The target is the curli production assembly/transport component CsgE from Roseibium.

Target sequence: MWFFRTLYQIIAGRLIRDFETKANNGTTNVTLSLKQETGDGSYFVVLALKSAGNYQYAHFSRQQFDMFAAEVAAIQADLSNL

Starting minibinder sequence: SDFEEVLEILKELADNIPPPEGGITVNIRVIPEPDGTKWIIVTVFDDNGNLKLRMEVEFDEYDRLVSITIFVFDDDGNPTVTVIEFKHDQ

Here is the predicted structure of the unmutated complex.
Amino acid sequence: MWFFRTLYQIIAGRLIRDFETKANNGTTNVTLSLKQETGDGSYFVVLALKSAGNYQYAHFSRQQFDMFAAEVAAIQADLSNL
Amino acid sequence: SDFEEVLEILKELADNIPPPEGGITVNIRVIPEPDGTKWIIVTVFDDNGNLKLRMEVEFDEYDRLVSITIFVFDDDGNPTVTVIEFKHDQ
Repeated sequence: MWFFRTLYQIIAGRLIRDFETKANNGTTNVTLSLKQETGDGSYFVVLALKSAGNYQYAHFSRQQFDMFAAEVAAIQADLSNL
Repeated sequence: SDFEEVLEILKELADNIPPPEGGITVNIRVIPEPDGTKWIIVTVFDDNGNLKLRMEVEFDEYDRLVSITIFVFDDDGNPTVTVIEFKHDQ
């Protein structure tokens, strides 16, 4: 089952770098973690939303994260023009 | 620690599995009980929002791993259930 590998790497993949910010008036920690697979050495990114007793994770391949980052930048530019 | 045993079980389940072709979303809930026991509930969804895995991890009041129940769902939503129980000599 392929999803066991992805679940394992989200938790146990080698942490290279992360950053943390806040959402929902400080009640939710939002993290982005750059990680490396323990098996094949490939890189991936994990987005996490962490609140009291509830942790939501999304796994991004490099290509998925490049697309996500481009859309974030576009929205930020739109906000700057409002 | 007993959480490290859960990670070892996940690694064993993951070994010899090809790299994933699709994405997943993972939710982890920590549910403490009044008697000092707790559950960790892991749910995994594919990139279409279909539930693929549920793990129910039980800890006793001394933070020792008691059981892991694993539900693996097929494309029709039918689970295959595996239960792993842990004995403690105290």

All structures and binding outcomes here are computational predictions, and none has been measured.

## Candidate 1: V44I

V44I, in the binder's second strand, is predicted to be tolerated. Valine only grazes target F3 and L7, whereas the larger isoleucine rests against both and reaches target W2. Elsewhere, binder I17 loses its contacts with target M1, W2 and R5, while binder D15 picks up M1 and binder N16 picks up R5. The gains and losses may cancel out, and the starting design remains the parent, the design on which the next mutation is made.

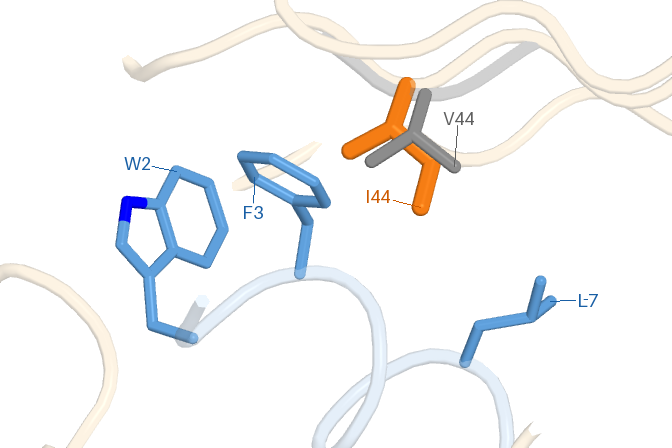
V44I with target W2, F3 and L7, showing the old side chain in gray, the new one in orange and target residues in blue. Only one of the repeated predictions is pictured each time, with dashes for its possible hydrogen bonds; the description keeps to bonds found in a majority of the models.

## Candidate 2: K52Y

In the binder's third strand, K52Y is predicted to be damaging. The parent's lysine lies against target F3, presumably using the hydrocarbon part of its side chain. An aromatic ring might seem a natural partner for phenylalanine, but the tyrosine variant cannot be placed reliably, so its contacts offer no explanation. Lysine stays.

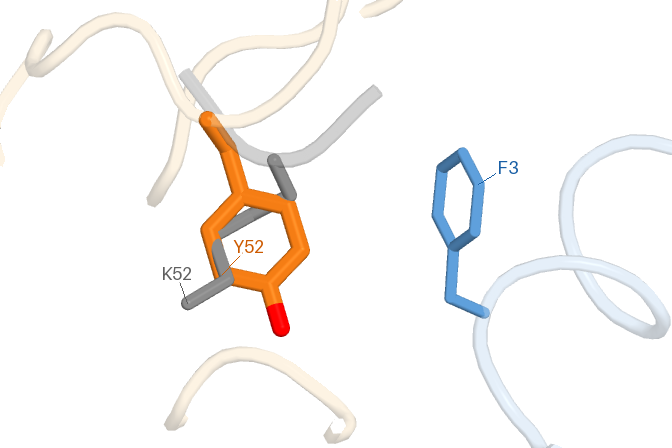
K52Y shown with target F3.

## Candidate 3: S1N

The prediction for S1N is that it is tolerated. Neither serine nor asparagine makes lasting contact with the target from the binder's N-terminus, which probably explains why this polar swap makes little difference. The parent is unchanged.

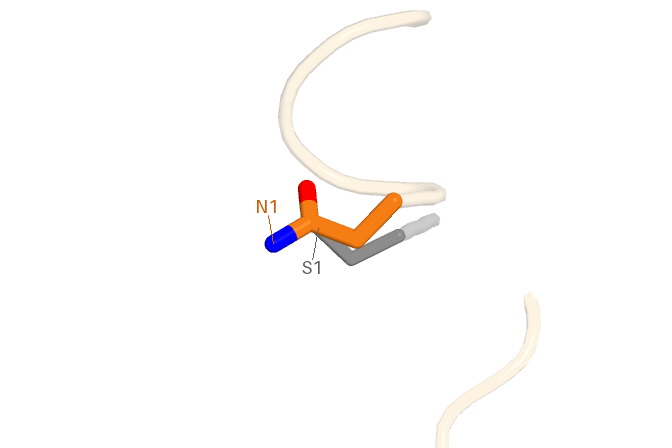
S1N, with no target residue near enough to be drawn.

## Candidate 4: V26E

V26E is expected to be damaging. In the binder's first strand, V26 touches target L7 and Y57, and its backbone hydrogen-bonds to that of Y57. The variant has no dependable modelled arrangement. A plausible reading is that a charge is poorly suited to this hydrophobic patch, and glutamate also favors strands less than valine does. The mutation is dropped.

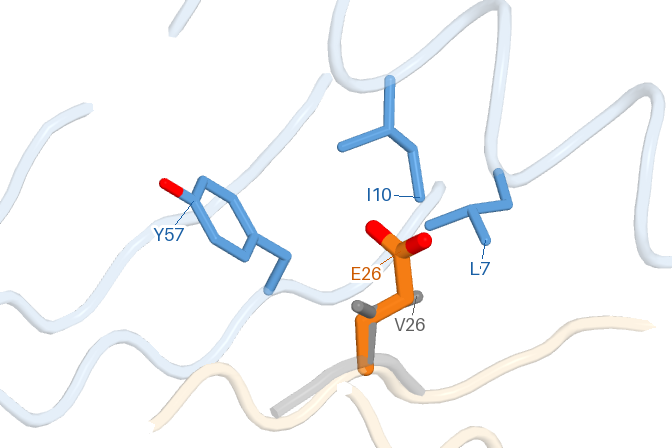
V26E laid onto the parent's pose, with target L7, I10 and Y57.

## Candidate 5: I28Y

Further along the same binder strand, I28Y is predicted to be damaging. Isoleucine forms a backbone hydrogen bond with target Y55 and leans on target Y57. A bulky ring may be hard to fit beside these tyrosines while keeping the strands paired, although the variant's placement is too uncertain to show this. The parent keeps I28.

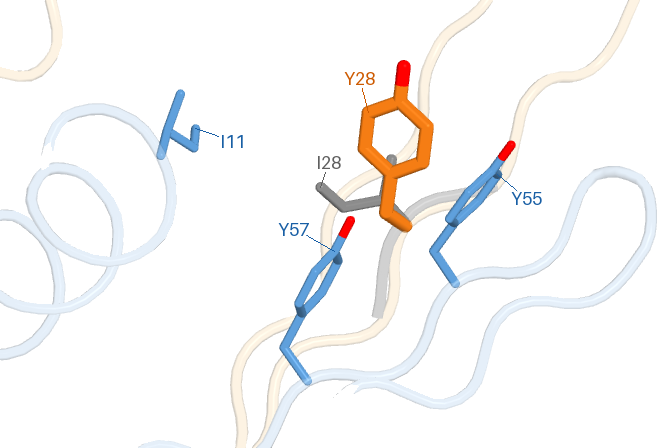
I28Y alongside target I11, Y55 and Y57.

## Candidate 6: V44E

V44E is computed to be tolerated. Glutamate gives up valine's faint contacts with target F3 and L7 and makes no stable ones of its own. Binder I24 gains a backbone hydrogen bond with target H59, while some packing on target M1, W2 and L7 disappears elsewhere. Since both isoleucine and glutamate are accepted, position 44 seems to contribute little in this parent, and valine is retained.

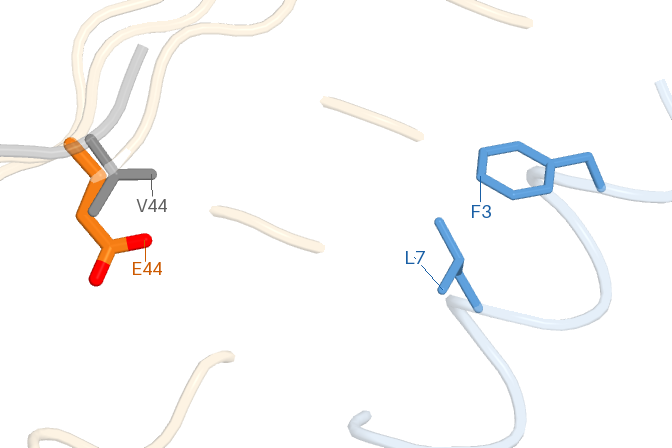
V44E shown with target F3 and L7.

## Candidate 7: I17Q

I17Q, in the loop after the binder's first helix, is predicted to be strongly advantageous. Isoleucine touches target M1 and W2 and hydrogen-bonds through its backbone to target R5. Glutamine keeps only the M1 packing, but adds a side-chain hydrogen bond to the M1 backbone. Its amide probably suits the exposed main chain at the target's N-terminus, whose polar groups a hydrocarbon cannot satisfy.

Other contacts shift too. Binder A14 reaches target Y8, binder N27 bonds to the backbone of target Y55, and binder L10 loses target L7 and Y8. This candidate becomes the parent.

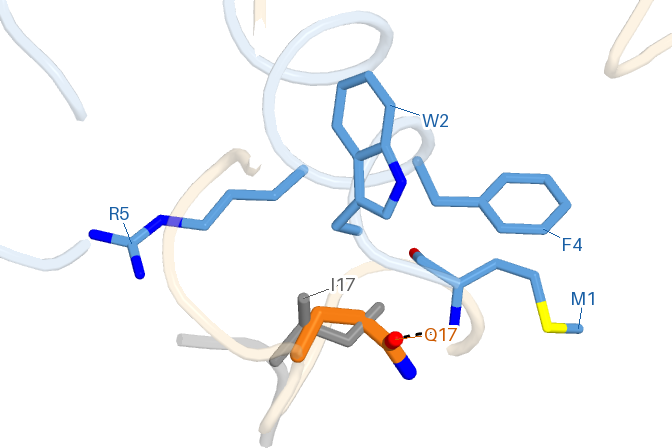
I17Q with target M1, W2, F4 and R5.

## Candidate 8: L10Q

In the binder's first helix, L10Q is predicted to be severely damaging. The parent's leucine sits against target F4. Glutamine instead hydrogen-bonds to the F4 backbone and touches target L7 and Y8, so it has no shortage of partners. The likely problem is that burying an amide among hydrophobic side chains costs more than the new bond repays. Leucine is kept.

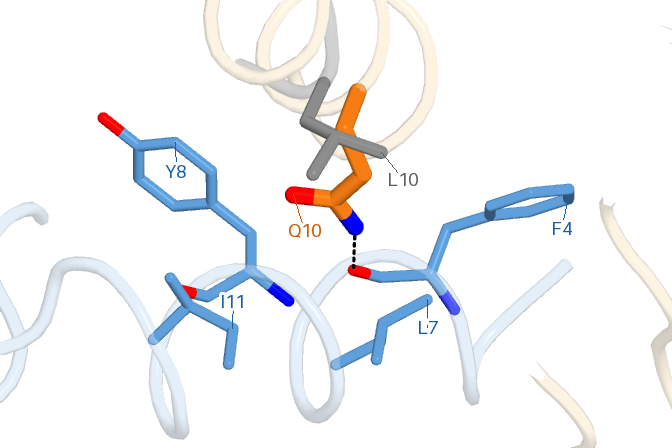
L10Q alongside target F4, L7, Y8 and I11.

## Candidate 9: E21P

The binder loop mutation E21P is expected to be tolerated. Both glutamate and proline lie against target W2, suggesting that this contact does not need a charge. Binder L10 regains target L7 and Y8, and the backbone of binder Q17 bonds to target R5, but binder A14 and V44 lose target Y8 and L7, respectively. With no clear benefit, the mutation is not carried forward.

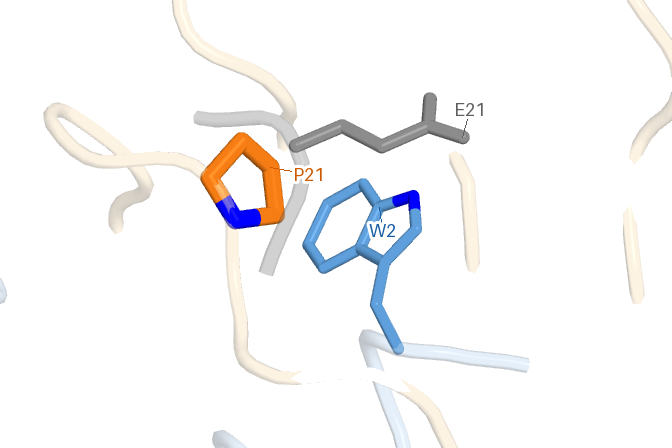
E21P with target W2, the parent binder laid onto the new pose.

## Candidate 10: I24P

I24P is predicted to be advantageous. Just before the binder's first strand, isoleucine contacts target W2, T6 and L7. Proline keeps W2 and T6, exchanges L7 for target H59, and forms a backbone hydrogen bond with H59. Its ring restricts the main chain and may hold the carbonyl ready to extend the strand pairing. That bond also appears with V44E without a benefit, so it is unlikely to be the whole reason.

Binder L10 also recovers target L7 and Y8, and binder Q17 reaches target W2, while the A14 and N27 contacts that the binder gained with I17Q are lost. The parent is now I17Q/I24P.

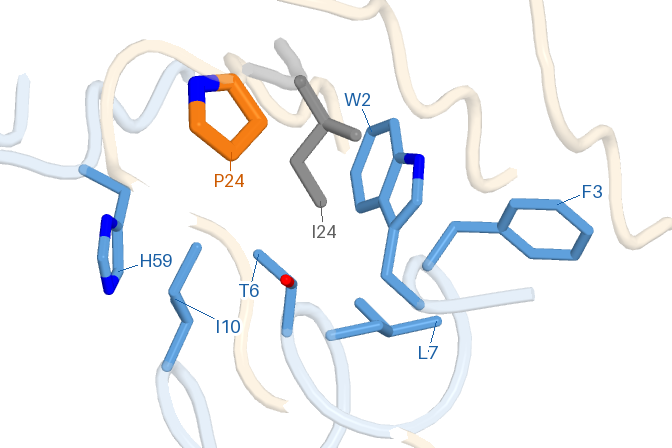
I24P with target W2, F3, T6, L7, I10 and H59.

## Candidate 11: P24F

At the same position, P24F is computed to be highly damaging. Phenylalanine still touches target W2, T6 and H59 and even reaches target I10, but the backbone bond with H59 is gone. Binder Q17 also loses its hold on target F4 and bonds to the backbone of target W2. Main-chain geometry appears to matter more here than extra hydrophobic surface, and proline stays.

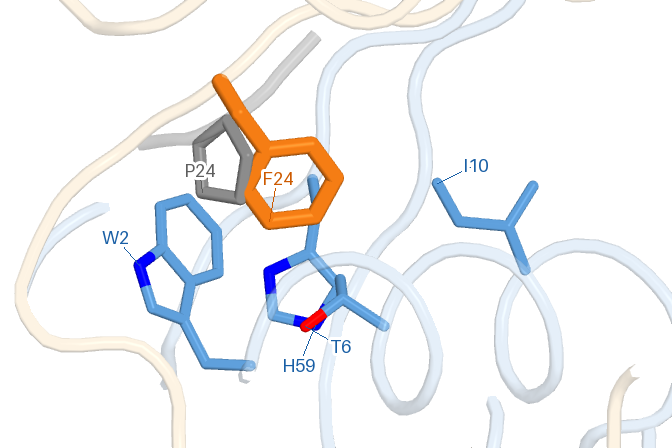
P24F shown with target W2, T6, I10 and H59.

## Candidate 12: P18G

P18G is predicted to be advantageous. Proline rests against target M1, whereas glycine forms a backbone-to-backbone hydrogen bond with it. Next door, binder Q17 gives up its bond to the M1 backbone and gains one to that of target F3, and binder E21 settles against target W2. Glycine has the backbone NH and the freedom that proline lacks, which may let the loop fit the target's N-terminus more closely. I17Q/P18G/I24P becomes the parent.

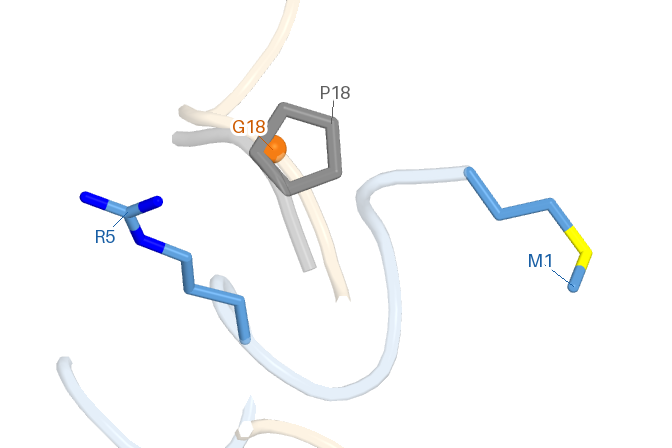
P18G alongside target M1 and R5.

## Candidate 13: Q17R

The prediction for Q17R is that it is severely damaging. In this parent, glutamine touches target M1, W2 and F4, and its side chain hydrogen-bonds to the backbones of target F3, F4 and R5. This resembles a cap on the start of the target helix, where free NH groups need an acceptor. The arginine variant yields no trustworthy pose, but its longer, positively charged side chain lacks such an acceptor and probably cannot fill the role. Q17 is retained.

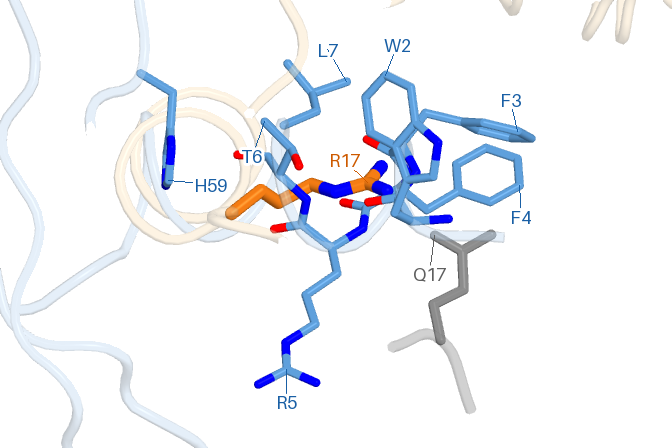
Q17R laid onto the parent's pose, with target W2, F3, F4, R5, T6, L7 and H59.

## Candidate 14: A14K

A14K, in the binder's first helix, is expected to be very damaging. Alanine's methyl group sits against target F4 and R5. Lysine may crowd this close approach and put a positive charge near R5, though the variant's position is too uncertain to confirm either idea. The parent keeps alanine.

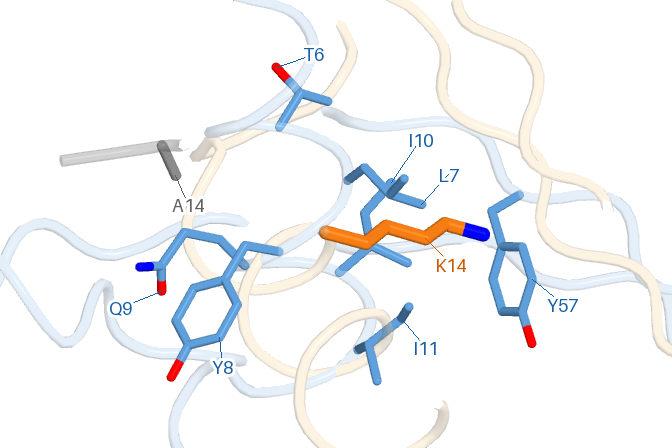
A14K laid onto the parent's pose, with target T6, L7, Y8, Q9, I10, I11 and Y57.

## Candidate 15: G22A

In the binder loop, G22A is predicted to be strongly damaging. The glycine backbone hydrogen-bonds to target Q64, while alanine only touches that residue. Glycine can adopt backbone angles that are costly for other residues, so even a methyl group may distort the turn that presents the bond. The mutation is discarded.

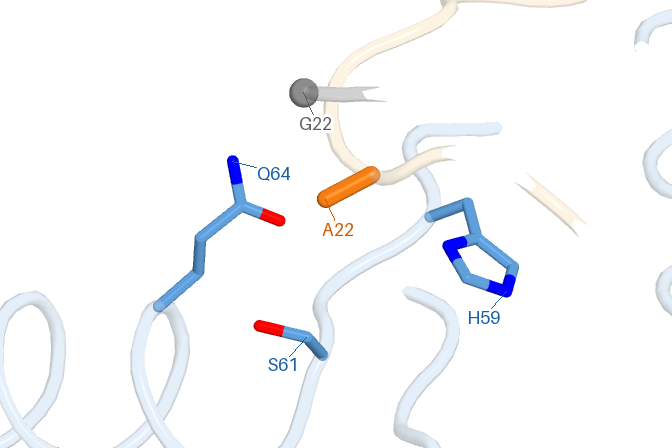
G22A with target H59, S61 and Q64.

## Candidate 16: V26W

V26W is computed to be highly damaging. The parent's valine contacts target I10 and Y57 and pairs with the Y57 backbone, whereas no reliable complex emerges with tryptophan. Taken with V26E, this suggests that the site needs a side chain that is both nonpolar and compact. The parent stands.

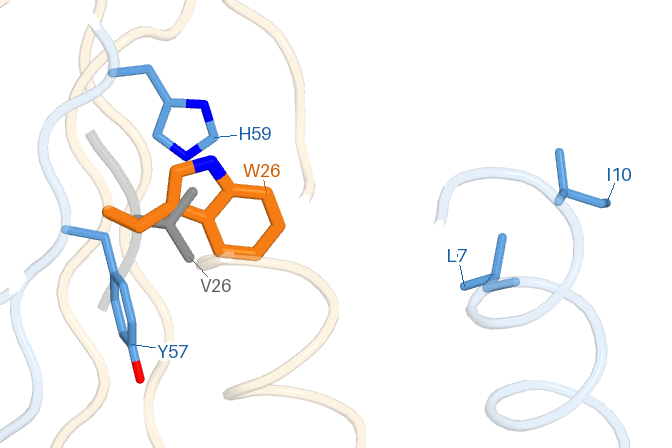
V26W alongside target L7, I10, Y57 and H59.

## The resulting design

The best design is I17Q/P18G/I24P, which is predicted to be far better than the start and has a confidently modelled interface. All three mutations lie in the loop between the binder's first helix and first strand.

Final sequence: SDFEEVLEILKELADNQGPPEGGPTVNIRVIPEPDGTKWIIVTVFDDNGNLKLRMEVEFDEYDRLVSITIFVFDDDGNPTVTVIEFKHDQ

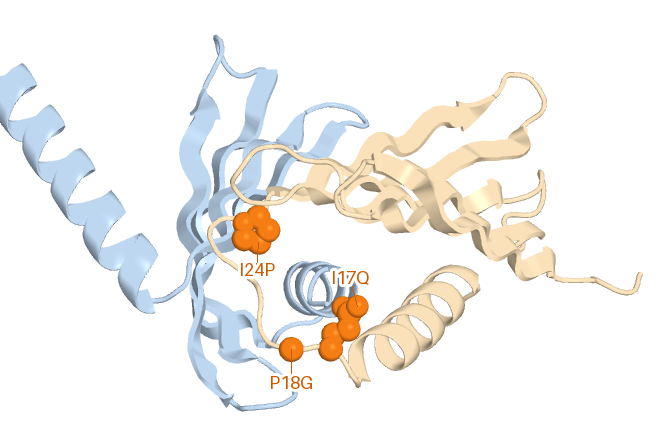
The whole final complex, with the target in pale blue, the binder in pale orange and side chains that differ from the start as orange spheres.

## What CsgE wants from a binder

The predictions favor a mostly hydrophobic surface against the target's N-terminal helix. Binder L7, L10, K11, L13 and A14 cover target F4, R5, L7, Y8 and I11, while binder K52, L53, I70 and V72 gather around target F3 and F4. Leucine is preferred to glutamine at binder position 10, alanine to lysine at 14, and lysine to tyrosine at 52.

They also favor strand pairing, with the backbones of binder P24, V26, I28 and V30 bonded to target H59, Y57, Y55 and G53, and binder N27 bonded to target N54 and Q56. Branched aliphatic side chains suit binder positions 26 and 28. Large aromatics at 24, 26 and 28, and a negative charge at 26, are best avoided.

The predicted gains come from fitting the binder loop to the target's backbone: glutamine at 17 to meet the start of the helix, glycine at 18 to bond with target M1, and proline at 24 to lead into the strand. Glycine at 22 is worth keeping, and arginine at 17 is strongly disfavored. Binder positions 1, 21 and 44 accept the mutations tried, but show no predicted benefit from them.